# Tuning a nanobody against a nuclear transport factor 2 family protein

Our starting design was a 114-residue nanobody, modelled lying across the helices and an adjoining strand of a nuclear transport factor 2 family protein from Streptosporangiaceae.

Here is the target: METLLPVTTQNMTHDNKNIVQQALTALVATGDVNALAPLLSEDFLHHRPDTTSQTKPEWLAAVGAALAPLTGMQVEIQHVLADGEHVVMHSRRRLPDAGPEITVIDIWRLNDGLIAEAWEIIEPVSQAAANLTWWEIR

And here is the starting nanobody: QVQLVETGGGLVQPGGSLRLSCTASGFTISNQAMTWYRQAPGKQRELVAVIDDDDDYTNYTDSVRGRFTISRDNTKNMVYLQMNSLKPEDTAVYYCNVLLSMSWGQGTQVTVSS

Predicted complex (target, then binder):
Amino acid sequence: METLLPVTTQNMTHDNKNIVQQALTALVATGDVNALAPLLSEDFLHHRPDTTSQTKPEWLAAVGAALAPLTGMQVEIQHVLADGEHVVMHSRRRLPDAGPEITVIDIWRLNDGLIAEAWEIIEPVSQAAANLTWWEIR
Amino acid sequence: QVQLVETGGGLVQPGGSLRLSCTASGFTISNQAMTWYRQAPGKQRELVAVIDDDDDYTNYTDSVRGRFTISRDNTKNMVYLQMNSLKPEDTAVYYCNVLLSMSWGQGTQVTVSS
Repeated sequence: METLLPVTTQNMTHDNKNIVQQALTALVATGDVNALAPLLSEDFLHHRPDTTSQTKPEWLAAVGAALAPLTGMQVEIQHVLADGEHVVMHSRRRLPDAGPEITVIDIWRLNDGLIAEAWEIIEPVSQAAANLTWWEIR
Repeated sequence: QVQLVETGGGLVQPGGSLRLSCTASGFTISNQAMTWYRQAPGKQRELVAVIDDDDDYTNYTDSVRGRFTISRDNTKNMVYLQMNSLKPEDTAVYYCNVLLSMSWGQGTQVTVSS
């Protein structure tokens, strides 16, 4: 009797987590956006909190420009979650020597093994308490 | 102060084994995606292994899969890399880190010499 079931290796959620982790670790390891570029789809779009979006070449240029000022950035991962095509990373990031600290949510959508869309939400820790009453005029 | 300190490197013959340790201080590793990287002389740093923040799911670069094992002990706040069947091309300085972090420790030297 011939088996009709596919080989069971990893579930889809771990595969998508692995692709995102590969992209981020390749960037961190090399300091070079060319390590990141092959893991993004050609129509990749990065959505910014100010409702603007960047194309693949625009976003890669922005990431490349950020690498030097982010030297020594420390990261604490709070959560990495995956469901369907999406991966969510919740992290705290800080620069050394009492530098700025932020809370970040990154959301990645994958299609056909490539990262196709991303959203990023950044909250400066210094503003976080005030943001709890965001409805008040400051 | 957040710190990661790598230990356990050394000189070993081909086919030998080493166990690297990474001691974390200033934060807990229990919910972190933790990584090992290596950098050989004259080469770029490369990913070796990842252990996920949940259910201890692991992944490896192809050149070490089946030979290396990443693990952690959350009660000791430590990450490990068990390296078996070592080859001369495994010679490098090995670093551990949190996923995405760009803050590097001193690393630990592994030398596989024929």

We'll number both chains sequentially, without an antibody scheme. The binder's CDR3 ran along target M73 to V75, while CDR1 met target E76 and I77. Aspartates in CDR2 formed salt bridges with target K17, and framework residues covered the helix around target T25 and A29.

Nothing here was measured: the structures were predicted, and each outcome came from comparing computed interfaces. Every mutant was made from the best design so far, which we'll call the reference.

## 1. Y57K

Y57K, in CDR2, was predicted to be neutral, and the starting design remained the reference. The tyrosine had rested against target H14 and N18 and hydrogen-bonded to N18. Lysine kept only the H14 contact. Elsewhere, binder D55 lost its hydrogen bond to H14, while the backbone of binder V2 gained one to target Q74. The lost contacts may have been minor, or offset by that gain.

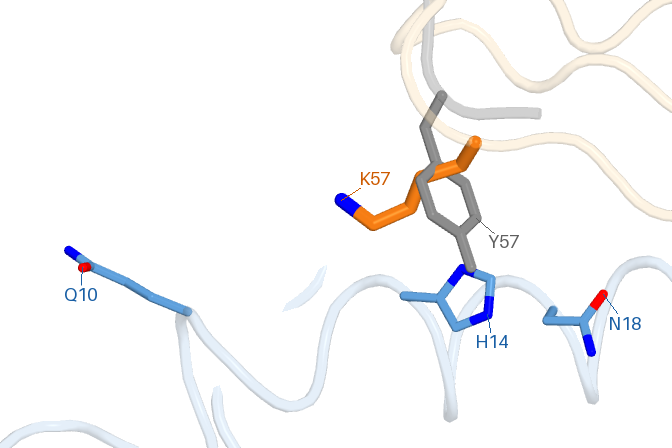
Y57K beside target Q10, H14 and N18, with the old side chain in gray, the new one in orange and target residues in blue. These views use one predicted model apiece and draw its polar contacts as dashes; only those that persist from model to model count as bonds in the text.

## 2. F27L

With F27L, in CDR1, the modelled interface improved, and this mutant became the reference. Phenylalanine had only grazed target E76, whereas the smaller leucine settled against it. The hydrogen bond from the binder's V2 backbone to target Q74 also appeared, though we just saw that in a neutral mutant. Perhaps the rigid aromatic ring fitted this edge of the interface poorly.

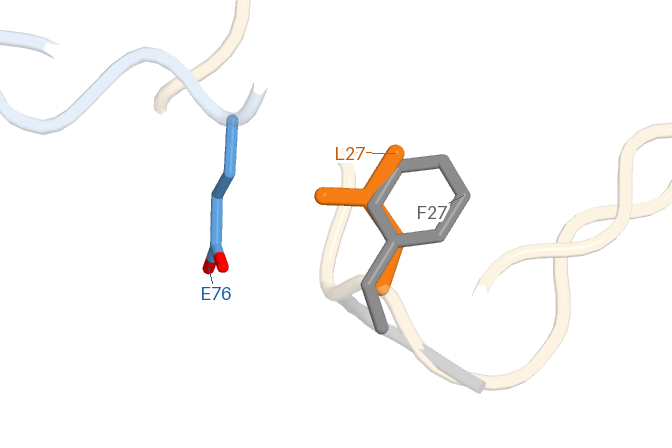
F27L shown with target E76.

## 3. A33W

Predicted affinity rose with A33W, also in CDR1, so it was carried forward. Alanine had scarcely reached target Q21. Tryptophan spread across target K17, Q21 and V80, and its broad ring probably helped by covering their nonpolar portions.

The surroundings shifted too. Binder V50 met target Q21, and binder S101 hydrogen-bonded to the backbone of target V75. Meanwhile, binder D52 lost its salt bridge to K17, and binder D53 let go of V80.

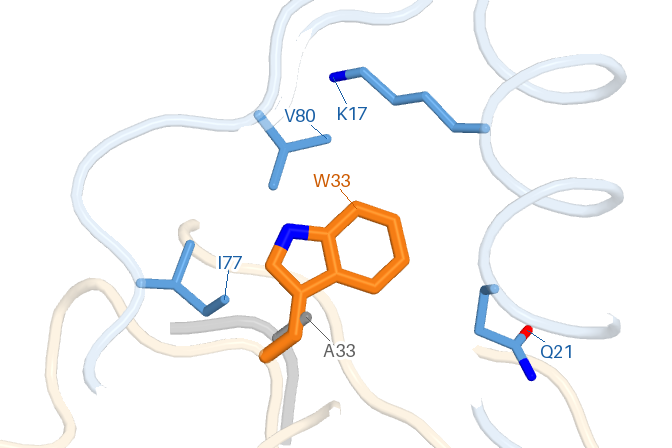
A33W among target K17, Q21, I77 and V80.

## 4. S101V

S101V, in CDR3, came out far behind in the prediction and was dropped. Serine had made that hydrogen bond to the target V75 backbone. Valine, with no hydroxyl, merely brushed target V28 and M73 to V75, and binder V2 lost its bond to target Q74. A branched, nonpolar side chain seems ill suited to a spot so close to the target's polar backbone.

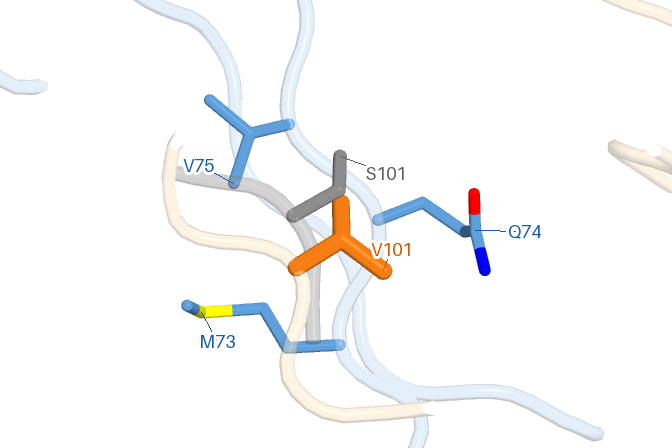
S101V alongside target M73, Q74 and V75.

## 5. L27N

Back in CDR1, L27N left predicted affinity about where it was, so leucine stayed. Asparagine hardly touched target E76, where leucine had rested, and binder V2 no longer lay against target Q74. That should make us doubt that the E76 contact explained the earlier gain from F27L.

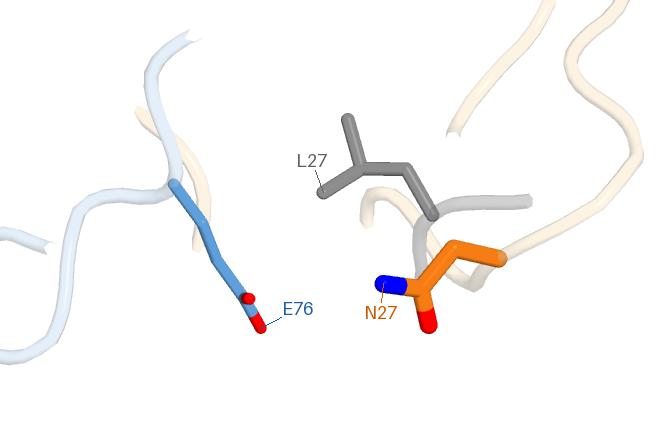
L27N next to target E76.

## 6. L99E

The modelled interaction got much weaker with L99E, in CDR3, and the substitution was discarded. In the reference, leucine lay against target L24. Glutamate kept that contact and added hydrogen bonds to the side chain and backbone of target T25, while binder S101 lost its bond to target V75. Why didn't the new bonds help? A likely reason is that they could not repay the cost of taking a charged group out of water beside a hydrophobic surface.

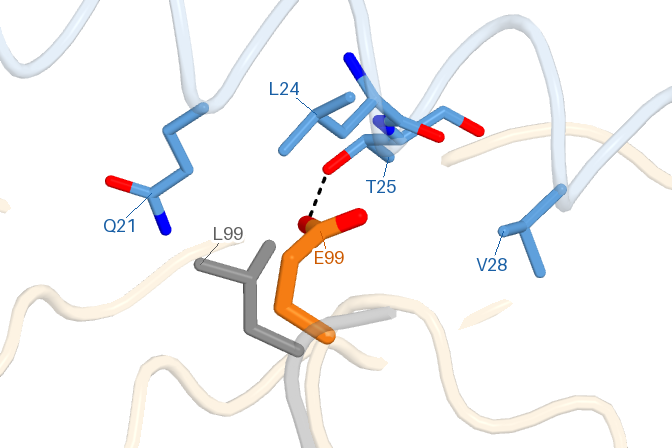
L99E with target Q21, L24, T25 and V28.

## 7. M102G

M102G, further along CDR3, was predicted to be strongly deleterious and was not kept. Methionine had nestled among target L67, L70 and M73, while its backbone hydrogen-bonded to the backbones of target G72 and M73. With glycine, the nanobody could not be placed reliably, so we have no new contacts to read. Removing a hydrophobic anchor and loosening the loop could both have contributed.

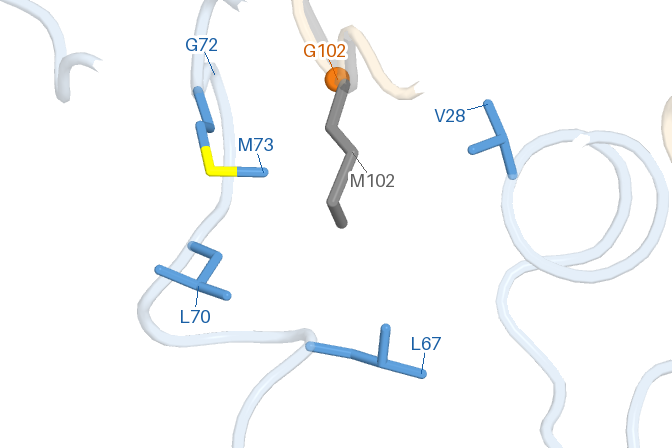
M102G and target V28, L67, L70, G72 and M73.

## 8. V98Y

With V98Y, again in CDR3, the modelled interface deteriorated sharply, and valine stayed. It had made only glancing contact with target V75 and I77, whereas tyrosine pressed against target Q74 and V75. However, binder S101 lost its bond to V75, binder M102 left target L70, and binder R45 left target A29. The large ring apparently made room for itself at its neighbours' expense.

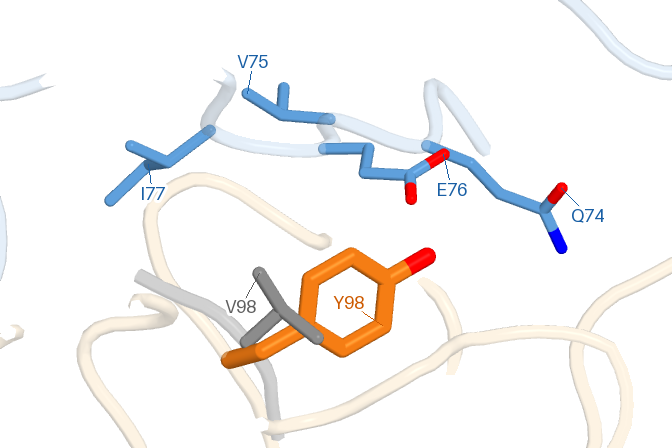
V98Y beside target Q74, V75, E76 and I77.

## 9. T35N

Predicted affinity fell steeply with T35N, in CDR1, leaving the reference unchanged. Threonine had only skimmed target T25, and asparagine formed a hydrogen bond to it. Yet binder R45 again lost target A29, and binder S101 its bond to target V75. New contacts elsewhere, including a salt bridge from binder D53 to target K17, did not compensate. Accommodating the amide may have disturbed how the nanobody sat.

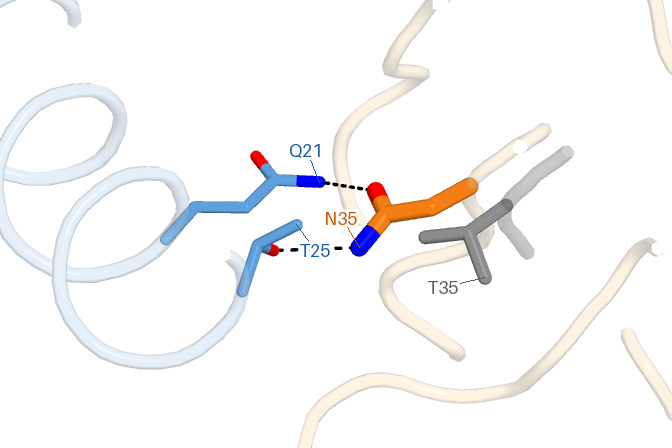
T35N near target Q21 and T25.

## 10. L27I

L27I came out about level in the prediction and was not adopted. Isoleucine leaned on target E76 as leucine had, which fits their similar size and chemistry. The salt bridge from binder D53 to target K17 appeared here too, without evident benefit.

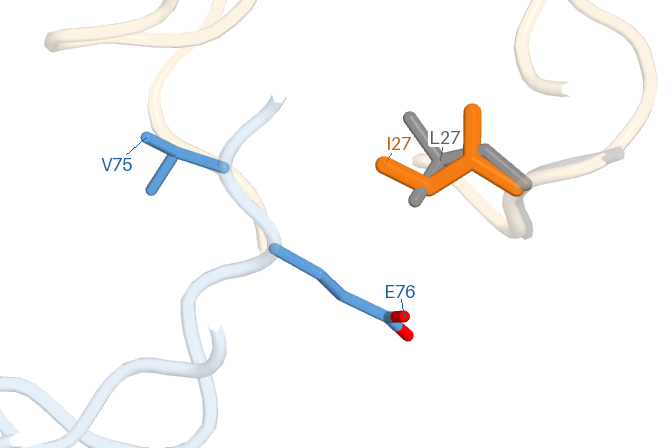
L27I with target V75 and E76.

## 11. M102I

M102I left the modelled interaction essentially unchanged, so methionine was retained. Isoleucine preserved the backbone hydrogen bonds to target G72 and M73 and the contacts with L70 and M73, trading target L67 for V28. Set beside the glycine result, this suggests that the position needed hydrophobic bulk but allowed some freedom in shape.

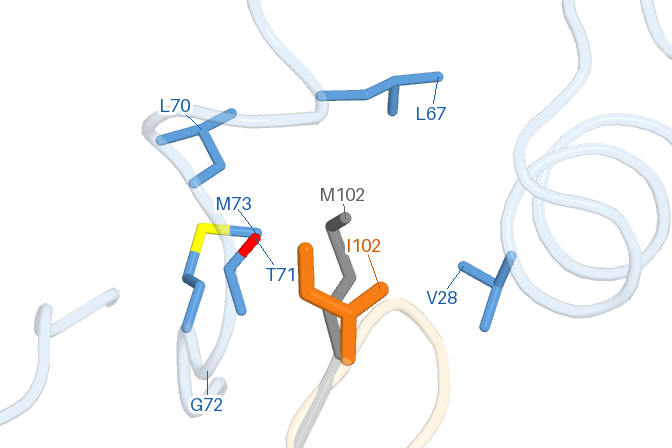
M102I among target V28, L67, L70, T71, G72 and M73.

## 12. S101R

S101R made the modelled interaction far weaker and was rejected. Arginine lay against target Q74 and hydrogen-bonded to it, in place of serine's bond to the target V75 backbone. Binder S103 lost its backbone pairing with target M73, and binder V2 its bond to Q74. Valine and arginine differ greatly in chemistry, but both are larger than serine, so limited room is a plausible shared explanation.

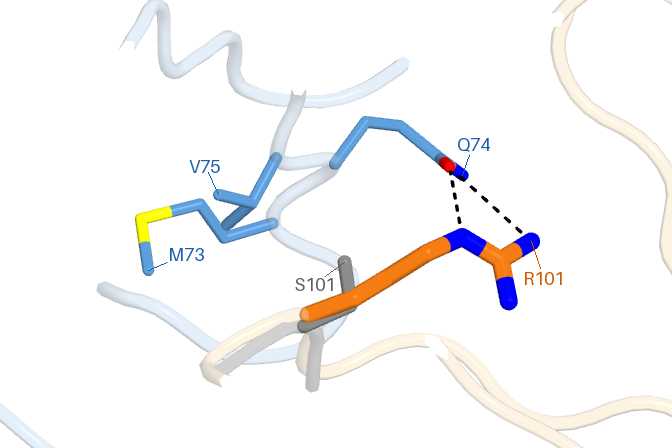
S101R alongside target M73, Q74 and V75.

## 13. L27P

L27P was predicted to be neutral, and leucine stayed once more. Proline gave up target E76 and made no consistent target contact, while binder V2 no longer rested on target Q74. Since asparagine, isoleucine and proline all roughly matched leucine, the gain from F27L probably owed more to removing phenylalanine than to anything leucine touched.

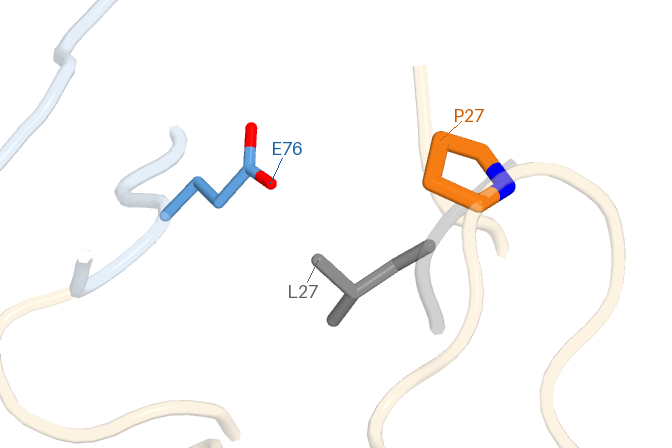
L27P shown with target E76.

## 14. N31M

N31M, in CDR1, made no appreciable difference to predicted affinity and was left behind. Asparagine had lightly touched target I77, and methionine only brushed target I77 and Q78. This position seems too peripheral for the added hydrophobic surface to have been usefully buried.

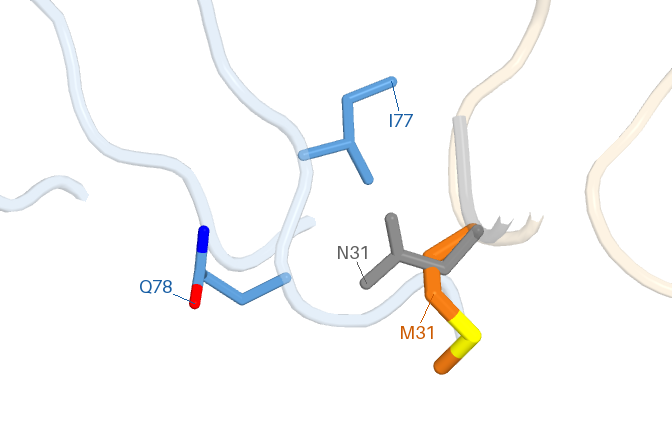
N31M near target I77 and Q78.

## 15. D52E

D52E, in CDR2, came out ahead in the prediction and became the reference. The aspartate, having lost its salt bridge when W33 arrived, had no consistent partner on the target. Glutamate hydrogen-bonded to target H14, and binder L100 regained contact with target L24. The charge was the same, so the extra methylene probably supplied useful reach.

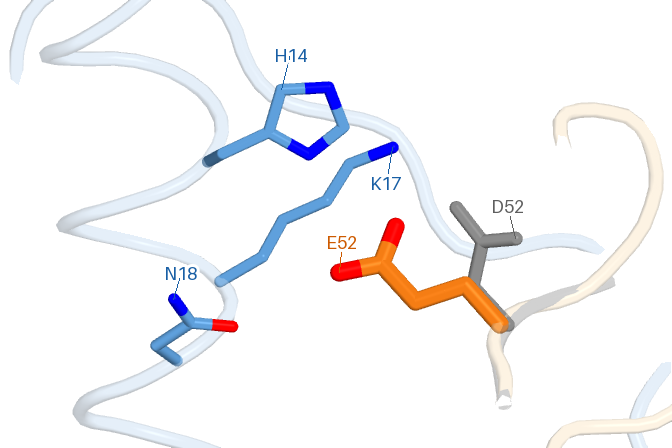
D52E with target H14, K17 and N18.

## The resulting design

The best design overall carried F27L, A33W and D52E. It came out far ahead of the start in the prediction, and its interface was modelled with confidence.

Here is its sequence: QVQLVETGGGLVQPGGSLRLSCTASGLTISNQWMTWYRQAPGKQRELVAVIEDDDDYTNYTDSVRGRFTISRDNTKNMVYLQMNSLKPEDTAVYYCNVLLSMSWGQGTQVTVSS

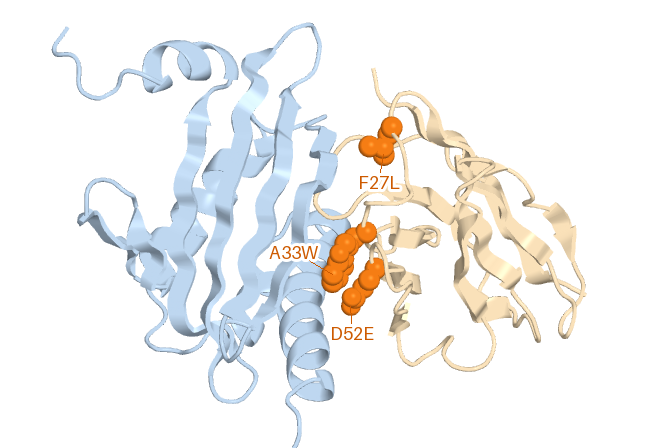
The whole final complex, with the target in pale blue, the binder in pale orange and the side chains from F27L, A33W and D52E as orange spheres.

So what does this target want from a binder? The predictions favored a CDR3 whose backbone paired with target G72 and M73, with a sizeable hydrophobic residue, methionine or isoleucine, at binder position 102. Nearby, they favored keeping the small serine at 101, leucine at 99 and valine at 98. Framework residues such as binder Y37, R45 and L47 covered the target helix, though they were never substituted.

In the other binder loops, the predictions preferred a large aromatic at 33, over target K17, Q21 and V80, and glutamate at 52, within reach of target H14. Binder position 27 accepted varied replacements for phenylalanine, and 31 and 57 tolerated the substitutions tried.

The things to avoid in the binder, by these predictions, were glycine at 102, a negative charge at 99, added bulk at 98 or 101, and asparagine at 35. Several of those mutants made new hydrogen bonds and still fell far behind, so weigh each new contact against what the rest of the interface gives up.